The starting design is a 125-residue nanobody that sits against a helical surface of its target, the PTS lactose/cellobiose transporter subunit IIA from Eubacteriales. All structures and binding outcomes here are predictions from a computer model, with nothing measured.

Target sequence: MENLEITAVTLISNAGMAKSAAFEALQCVKSGSKEEAFKKLEEGDAYFSEAHRIHADLIQREAAGEDIKASLLMMHTEDQLNSAEMIRSLVRELIDVLI

Starting nanobody: QVQLVESGGGSVQAGGSLRLSCAASGKTSNIHIYGWFRQAPGKEREGVAALLKKEDFTYYADSVKGRFTVSLDNAKNTVYLQMNSLKPEDTALYYCAALARPTEYFDEPESIDYWGQGTQVTVSA

The two are predicted to dock like this:
Amino acid sequence: MENLEITAVTLISNAGMAKSAAFEALQCVKSGSKEEAFKKLEEGDAYFSEAHRIHADLIQREAAGEDIKASLLMMHTEDQLNSAEMIRSLVRELIDVLI
Amino acid sequence: QVQLVESGGGSVQAGGSLRLSCAASGKTSNIHIYGWFRQAPGKEREGVAALLKKEDFTYYADSVKGRFTVSLDNAKNTVYLQMNSLKPEDTALYYCAALARPTEYFDEPESIDYWGQGTQVTVSA
Repeated sequence: MENLEITAVTLISNAGMAKSAAFEALQCVKSGSKEEAFKKLEEGDAYFSEAHRIHADLIQREAAGEDIKASLLMMHTEDQLNSAEMIRSLVRELIDVLI
Repeated sequence: QVQLVESGGGSVQAGGSLRLSCAASGKTSNIHIYGWFRQAPGKEREGVAALLKKEDFTYYADSVKGRFTVSLDNAKNTVYLQMNSLKPEDTALYYCAALARPTEYFDEPESIDYWGQGTQVTVSA
């Protein structure tokens, strides 16, 4: 059986990478390069997709009857995934408006 | 381009201690996970310990839990492995490892982005 603690921390790490890429994309606004900004944002897409895949797998495992114990660490996966999604979406809109 | 250089290996009697160091240089800001692997003669390289830098999360193989401690000095870009209560079974070539992306598979050699050249640890009975 896979260690749930490692799984959760990996999800959080990938979500964090997606957020970092989004903030780096926003920094490209200062230089005025929309193309560079979208390229950096796209680099974050792979990290967000991995965090989302891990989360979807956890949901499927729980639905199949596995006891996915609630914990502060597991709740943290939810807040990090959600914030990554929101920040990515916001930065995408901001690039269009500011450049 | 990340370069890893281990030091601190040597010979020690069972029950003794050693501290391994791994100096990282180059684009170390891209590193997400530092790890320690070891390879005993005739065996496959195995994960020993890992540290997820941003999450400050540590992982240990069952065979070393409670005896080994991994830590990072961010200012020096240096990763340590404190090895206490050493056993003859810990005899191996120890490698520093680094990954530029977060993955669950940080204990698998094929997942590693950067390797050090290794430092020998020998534990005599």

Residues are numbered sequentially along each chain, with no antibody numbering scheme. In CDR1, the nanobody's H32 rests on target M17. From CDR2, L52, E55, F57 and Y59 cover a stretch that includes target I6, V9 and S13. In CDR3, P102 lies against target S13, N14 and Y47, F106 touches target I6, and E104 forms a hydrogen bond to target T7 and a salt bridge with target R53. Each round is compared with the baseline, the best design up to that point.

## Round 1: F57L

What happens when leucine replaces phenylalanine in CDR2? Predicted binding is improved, and F57L enters the baseline. The ring lay across target E5, I6 and V9, whereas leucine keeps only V9. Elsewhere, the binder's L52 loosens from V9, its E55 stops packing against S13, and its E104 is no longer close to the like-charged target E2. Relief of that repulsion may help, though fewer packing contacts do not obviously explain a gain.

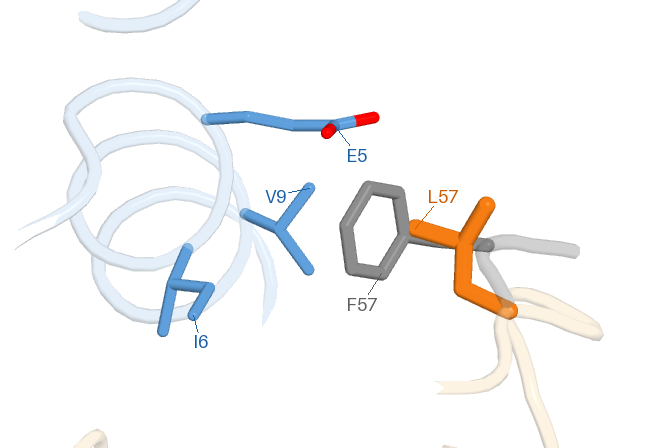
F57L beside target E5, I6 and V9, with the old side chain in gray, the new one in orange and target residues in blue. Here and below, any dashes link polar atoms that lie close in one sampled model; only those that persist from model to model count as bonds in the text.

## Round 2: H32N and R101P

How does the binder fare with asparagine in CDR1 and proline in CDR3? It comes out far behind in the prediction. H32 had rested on target M17, while R101 had no consistent partner. The model cannot place the variant with confidence, and this pair alone cannot show which change is responsible.

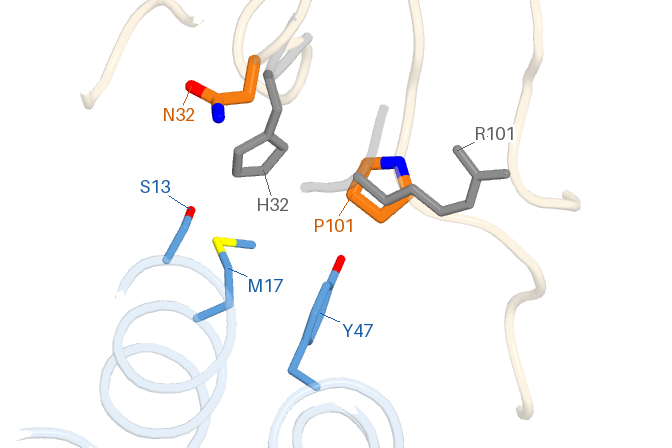
H32N and R101P laid onto the earlier design's pose, near target S13, M17 and Y47.

## Round 3: H32N

What does H32N do by itself? It is computed to be strongly unfavorable. No reliable binding arrangement remains. Asparagine can form hydrogen bonds as histidine does, but it is smaller and lacks a ring, so it may offer target M17 a poorer surface to lie against.

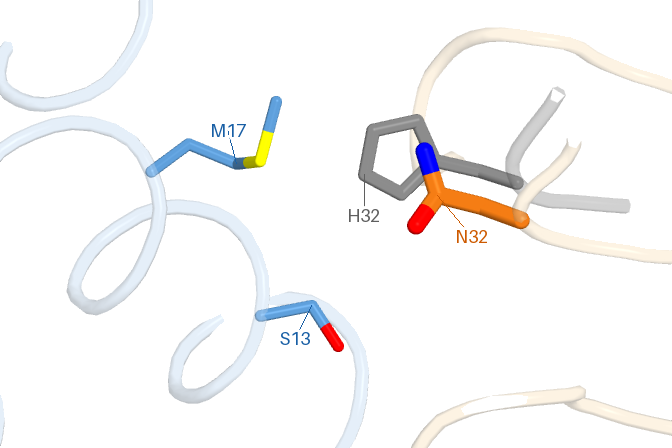
H32N with target S13 and M17.

## Round 4: R101P

And R101P by itself? Predicted binding is again sharply reduced, with no dependable placement. Since the binder's R101 had no lasting hold on the target, lost contacts do not explain this. Proline restricts the backbone and may distort CDR3 just ahead of P102.

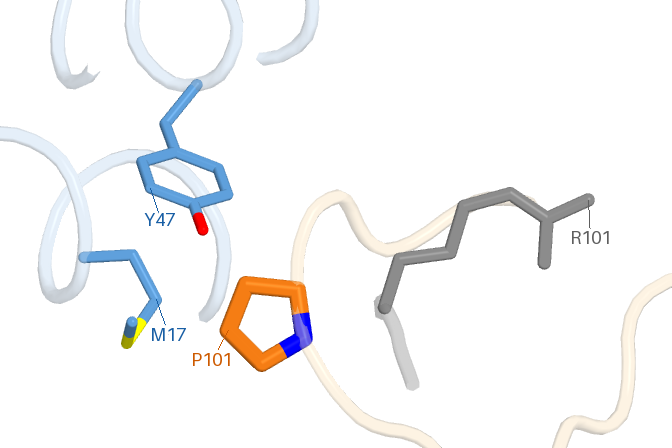
R101P with target M17 and Y47.

## Round 5: E104A

What follows from trimming the CDR3 glutamate to alanine? The variant is much less likely to bind, by the model. A methyl group can supply neither the hydrogen bond to target T7 nor the salt bridge with target R53. The docking becomes uncertain, suggesting that this baseline leans on those interactions.

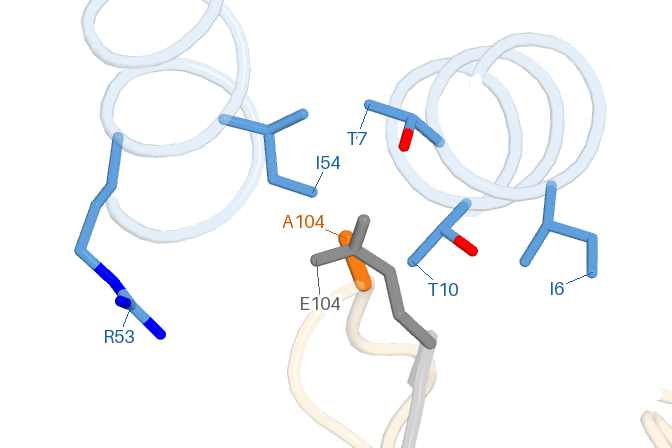
E104A with target T7, T10, R53 and I54.

## Round 6: L57E and F106L

How do a glutamate in CDR2 and a leucine in CDR3 work together? The pair falls well behind in the prediction. The binder's L57 had touched target V9, and its F106 target I6. One change brings charge to a hydrophobic patch and the other shrinks a side chain covering it. Either could be why no convincing complex emerges.

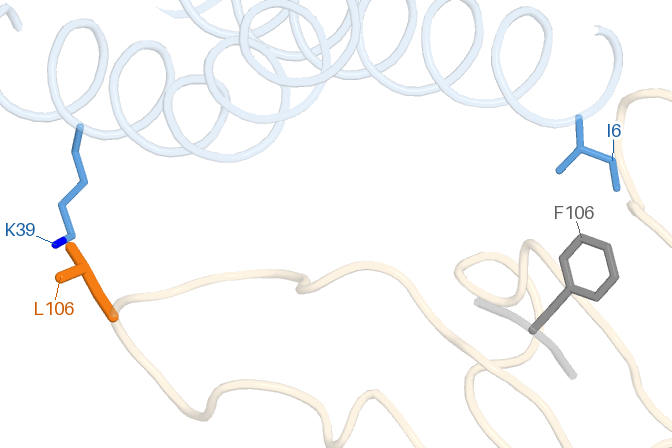
F106L laid onto the earlier design's pose, with target I6 and K39.

## Round 7: E104Y

What does tyrosine do at binder position 104? Predicted binding drops steeply. Its hydroxyl could in principle hydrogen bond to target T7, but a neutral ring cannot replace the salt bridge with target R53. The model finds no secure fit, so extra bulk alone appears insufficient.

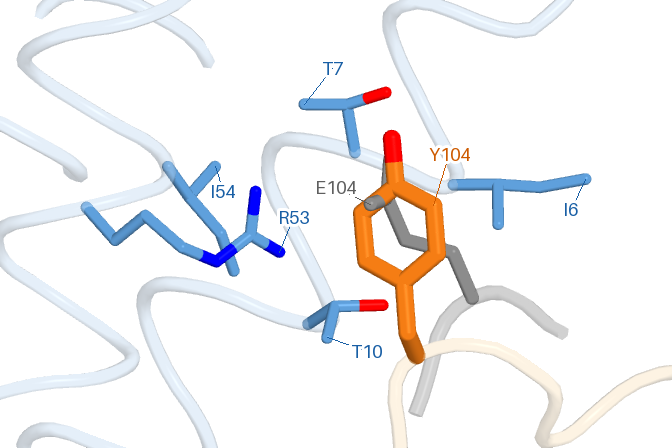
E104Y with target T7, T10, R53 and I54.

## Round 8: L52V

Does it matter if L52 in CDR2 becomes valine? The change is computed to be highly unfavorable, and the binder's position becomes unclear. Leucine only grazed target V9, so direct contacts say little. Valine branches close to the backbone, which might disturb the loop's shape.

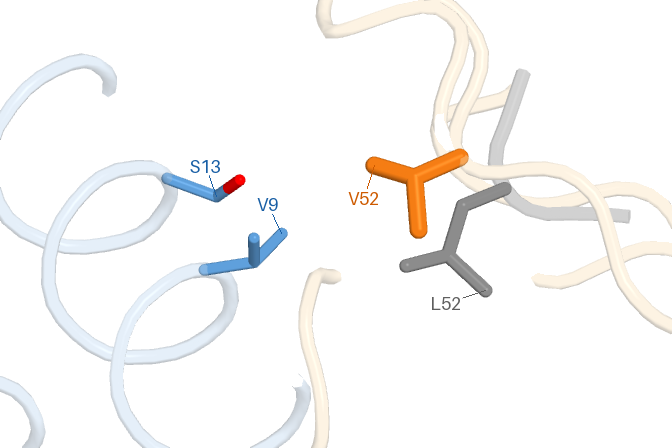
L52V with target V9 and S13.

## Round 9: H32N and A100S

What if H32N is paired with serine in CDR3? Predicted binding is reduced, and the placement is unreliable. The binder gives up the histidine that rested on target M17, while A100, which only brushed target Y47, gains a hydroxyl. H32N was already unfavorable alone, and serine does not restore the baseline's standing.

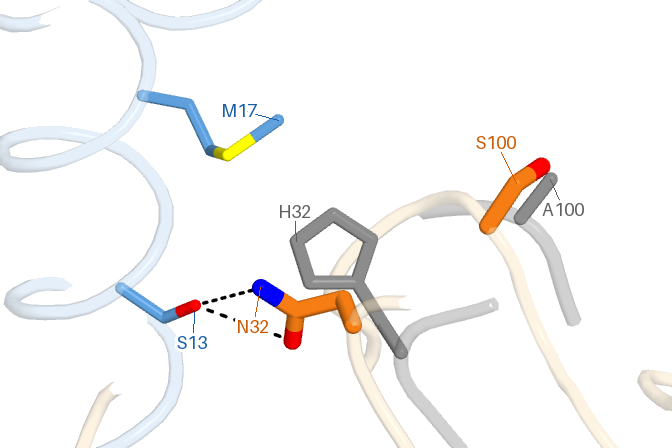
H32N and A100S with target S13 and M17.

## Round 10: T103I and E104R

What comes of placing isoleucine and arginine side by side in CDR3? By the model, binding becomes far less likely. The binder's T103 had only slight contact with target T10, while E104 held target T7 and R53. Arginine reverses the charge facing R53, and isoleucine removes a hydroxyl. With no trustworthy structure, their effects cannot be separated.

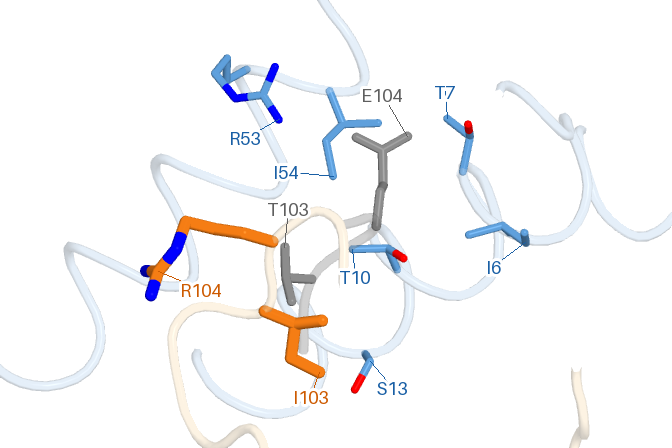
T103I and E104R laid onto the earlier design's pose, near target T7, T10, S13 and R53.

## Round 11: H32L and E104D

How does leucine in CDR1 combine with aspartate in CDR3? The prediction puts this variant far behind and leaves its docking unresolved. Leucine could suit target M17 but lacks histidine's flat, polar ring. Aspartate keeps glutamate's charge but may be too short to reach target T7 and R53. Neither change is isolated here.

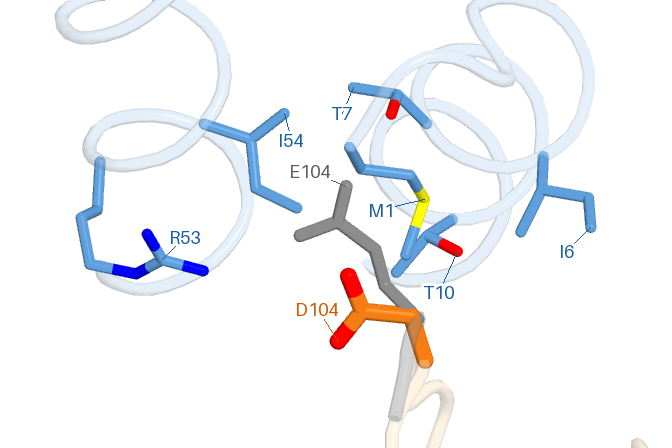
E104D with target T7, T10, R53 and I54.

## Round 12: E104D and F106D

What about aspartates at both of these CDR3 positions? They are computed to be very unfavorable, with no settled binding mode. Besides shortening the side chain that reached target T7 and R53, the pair swaps the ring on target I6 for a charge, probably a poor match for that hydrocarbon surface.

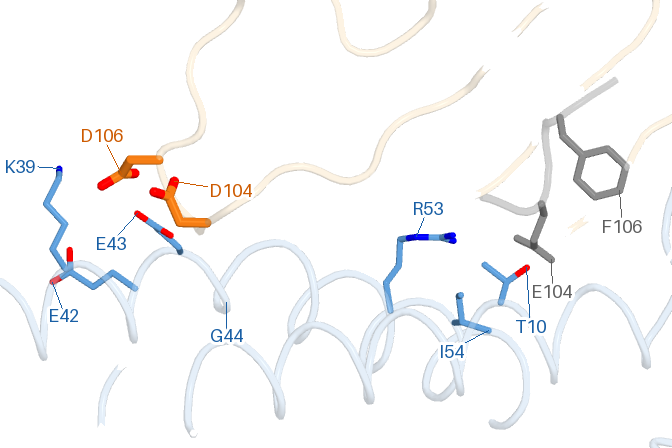
E104D and F106D laid onto the earlier design's pose, with target residues including T10, R53 and I54.

## Round 13: L52S and E104R

What happens when serine in CDR2 accompanies arginine in CDR3? The pair comes out far ahead in the prediction, and both changes join the baseline. The binder shifts on the target. R104 gives up glutamate's bonds to target T7 and R53 and lies along target R53 and I54, where its long side chain may pack well enough to offset the like charges.

The binder's S52 only skims target V9 and S13. However, its H32 gains backbone and side-chain hydrogen bonds to S13, and its I33 now packs there too. In exchange, E55 leaves target V9, and P102 loses its contact with S13 and its bond to N14. E104R fared badly beside T103I, so context matters. The small serine may permit the shift, but neither change can take sole credit.

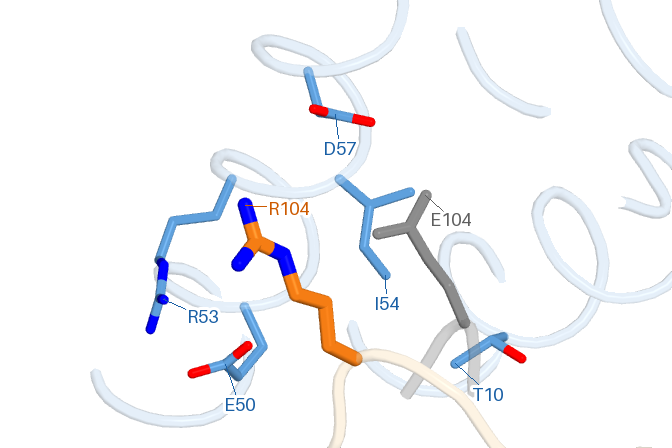
E104R with the old binder laid onto the new pose, near target T10, E50, R53 and I54.

## Round 14: H32N and Y34M

How does this baseline respond to two changes in CDR1? Predicted binding is greatly reduced. The binder's N32 touches target S13, M17 and Y47 and keeps a hydrogen bond to S13, but the backbone bond is gone. Neither tyrosine nor methionine at position 34 engages the target steadily. New CDR2 contacts with target S13, G16 and S20 do not compensate. Given its earlier showing, H32N is the likelier cause.

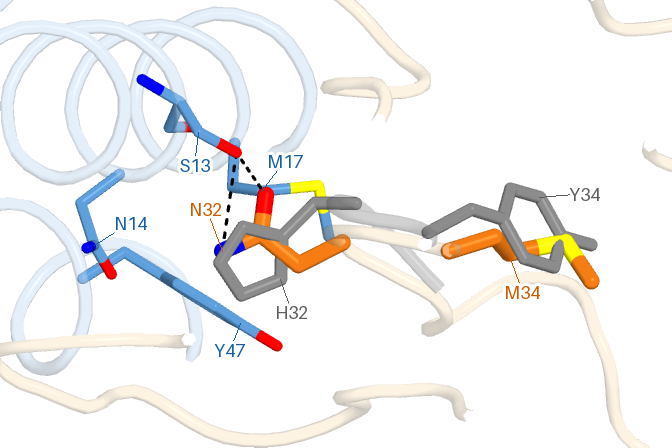
H32N and Y34M with target S13, N14, M17 and Y47.

## Round 15: A100P

What does proline do at position 100 of CDR3? It leaves the design much less likely to bind, by the model, and without a clear placement. In this baseline, the backbone of A100 hydrogen bonds to target Y47. Proline lacks a backbone NH and limits the loop's shape, either of which could disrupt that bond.

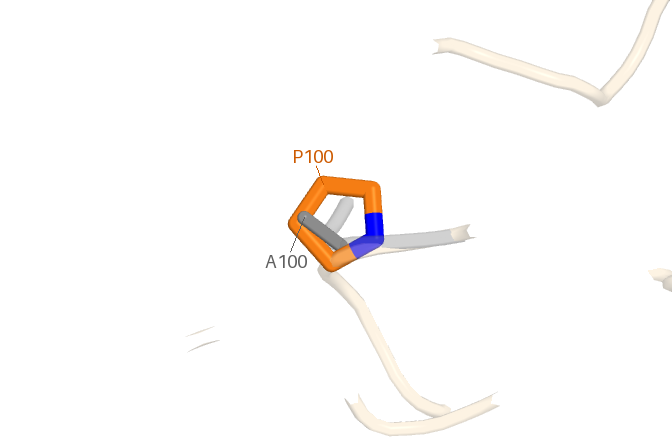
A100P laid onto the earlier design's pose, with no target residue close enough to be drawn.

## Round 16: F106P and S111D

What is the effect of proline and aspartate farther along CDR3? Predicted binding is essentially unchanged, so the baseline stays. P106 keeps phenylalanine's contact with target I6 and adds T10, suggesting that an aromatic ring is unnecessary. Binder position 111 stays clear of the target before and after, while the binder's K54 loses a hydrogen bond to target S20.

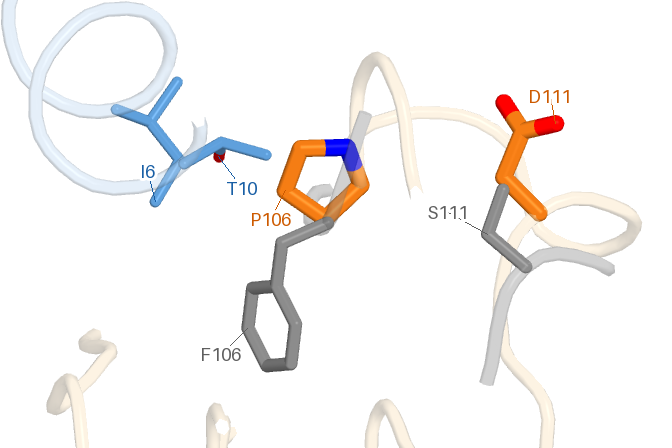
F106P and S111D with target I6 and T10.

## Round 17: Y34M and F106P

What if F106P is combined with methionine in CDR1? The pair is computed to be strongly favorable, and both changes are carried forward. P106 again covers target I6 and T10. The binder's L57 and Y59 gain packing against target V9, while Y59 leaves target N3. M34, like the tyrosine before it, has no regular target contact, so it may act by reshaping the binder. The previous round also had proline, which suggests that Y34M helps or that S111D masked a gain.

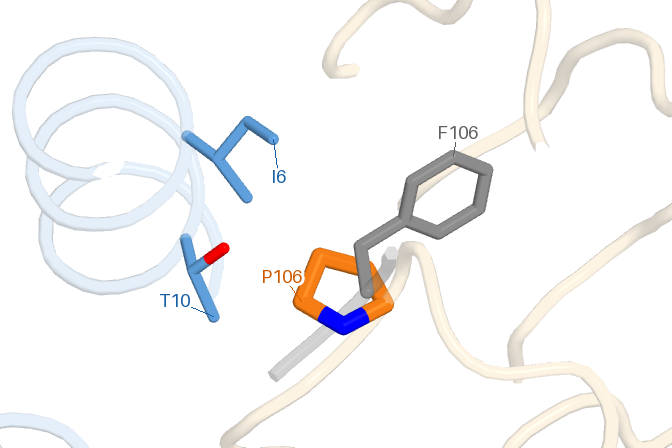
F106P with target I6 and T10.

## Round 18: H32N and R101P

How do H32N and R101P fare on this baseline? They come out far behind in the prediction. The binder's N32 keeps target M17 and a hydrogen bond to S13, but loses the backbone bond. P101 presses against target M17 and Y47, where arginine only brushed Y47. Meanwhile, the binder's A100 loses its bond to Y47, P102 leaves target A46, and Y59 leaves target V9. The added packing seems to come at the expense of the surrounding fit.

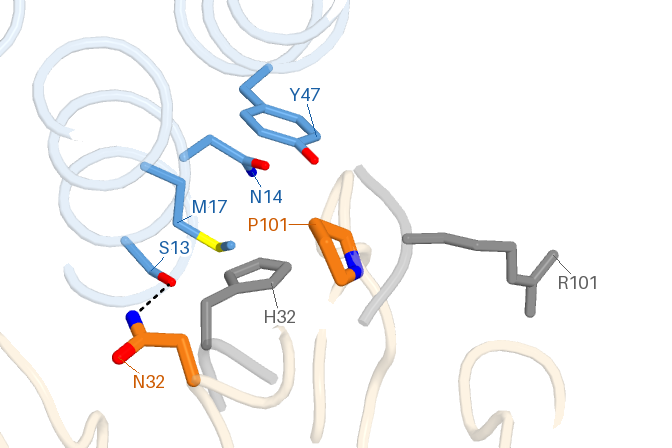
H32N and R101P with target S13, N14, M17 and Y47.

## What the target wants

The best design comes from round 17 and carries Y34M, L52S, F57L, E104R and F106P. Its predicted binding is far better than that of the start, and its interface is modelled with confidence.

Final nanobody: QVQLVESGGGSVQAGGSLRLSCAASGKTSNIHIMGWFRQAPGKEREGVAALSKKEDLTYYADSVKGRFTVSLDNAKNTVYLQMNSLKPEDTALYYCAALARPTRYPDEPESIDYWGQGTQVTVSA

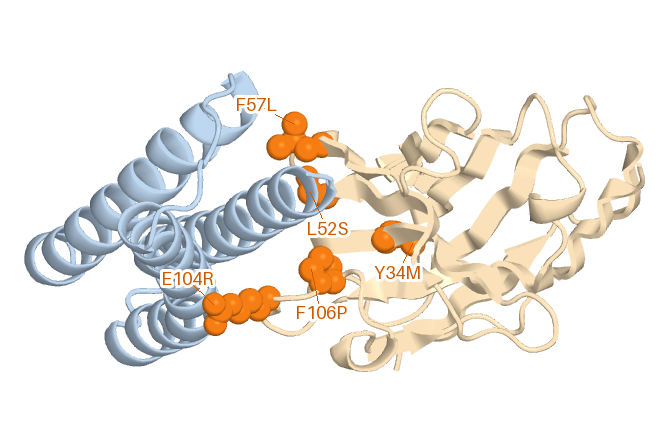
The final complex, with the target in pale blue, the binder in pale orange and side chains that differ from the start as orange spheres.

The predictions favor hydrophobic cover along the target's first helix. The binder's L57 meets V9, I12 and L73, Y59 meets I6 and V9, and P106 meets I6 and T10. Compact side chains serve well at 57 and 106, whereas variants with an acid at either position fell behind, always alongside another change.

Beside that patch, the model favors histidine at binder position 32, bonding to target S13 and resting on M17. CDR3 appears to need its backbone shape preserved, with A100 bonding to target Y47, T103 bonding to N14, and P102 lying against A46, Y47 and E50. At the edges, the binder's K54 bonds to target S20, and framework K65 forms a salt bridge with target E5, though neither was varied.

Binder position 104 seems to need a long, charged side chain matched to its setting: glutamate bridging to target R53 in the original arrangement, or arginine packed along R53 and I54 when serine occupies position 52. The predictions argue against alanine or tyrosine at 104, valine at 52, asparagine at 32, and proline at 100 or 101.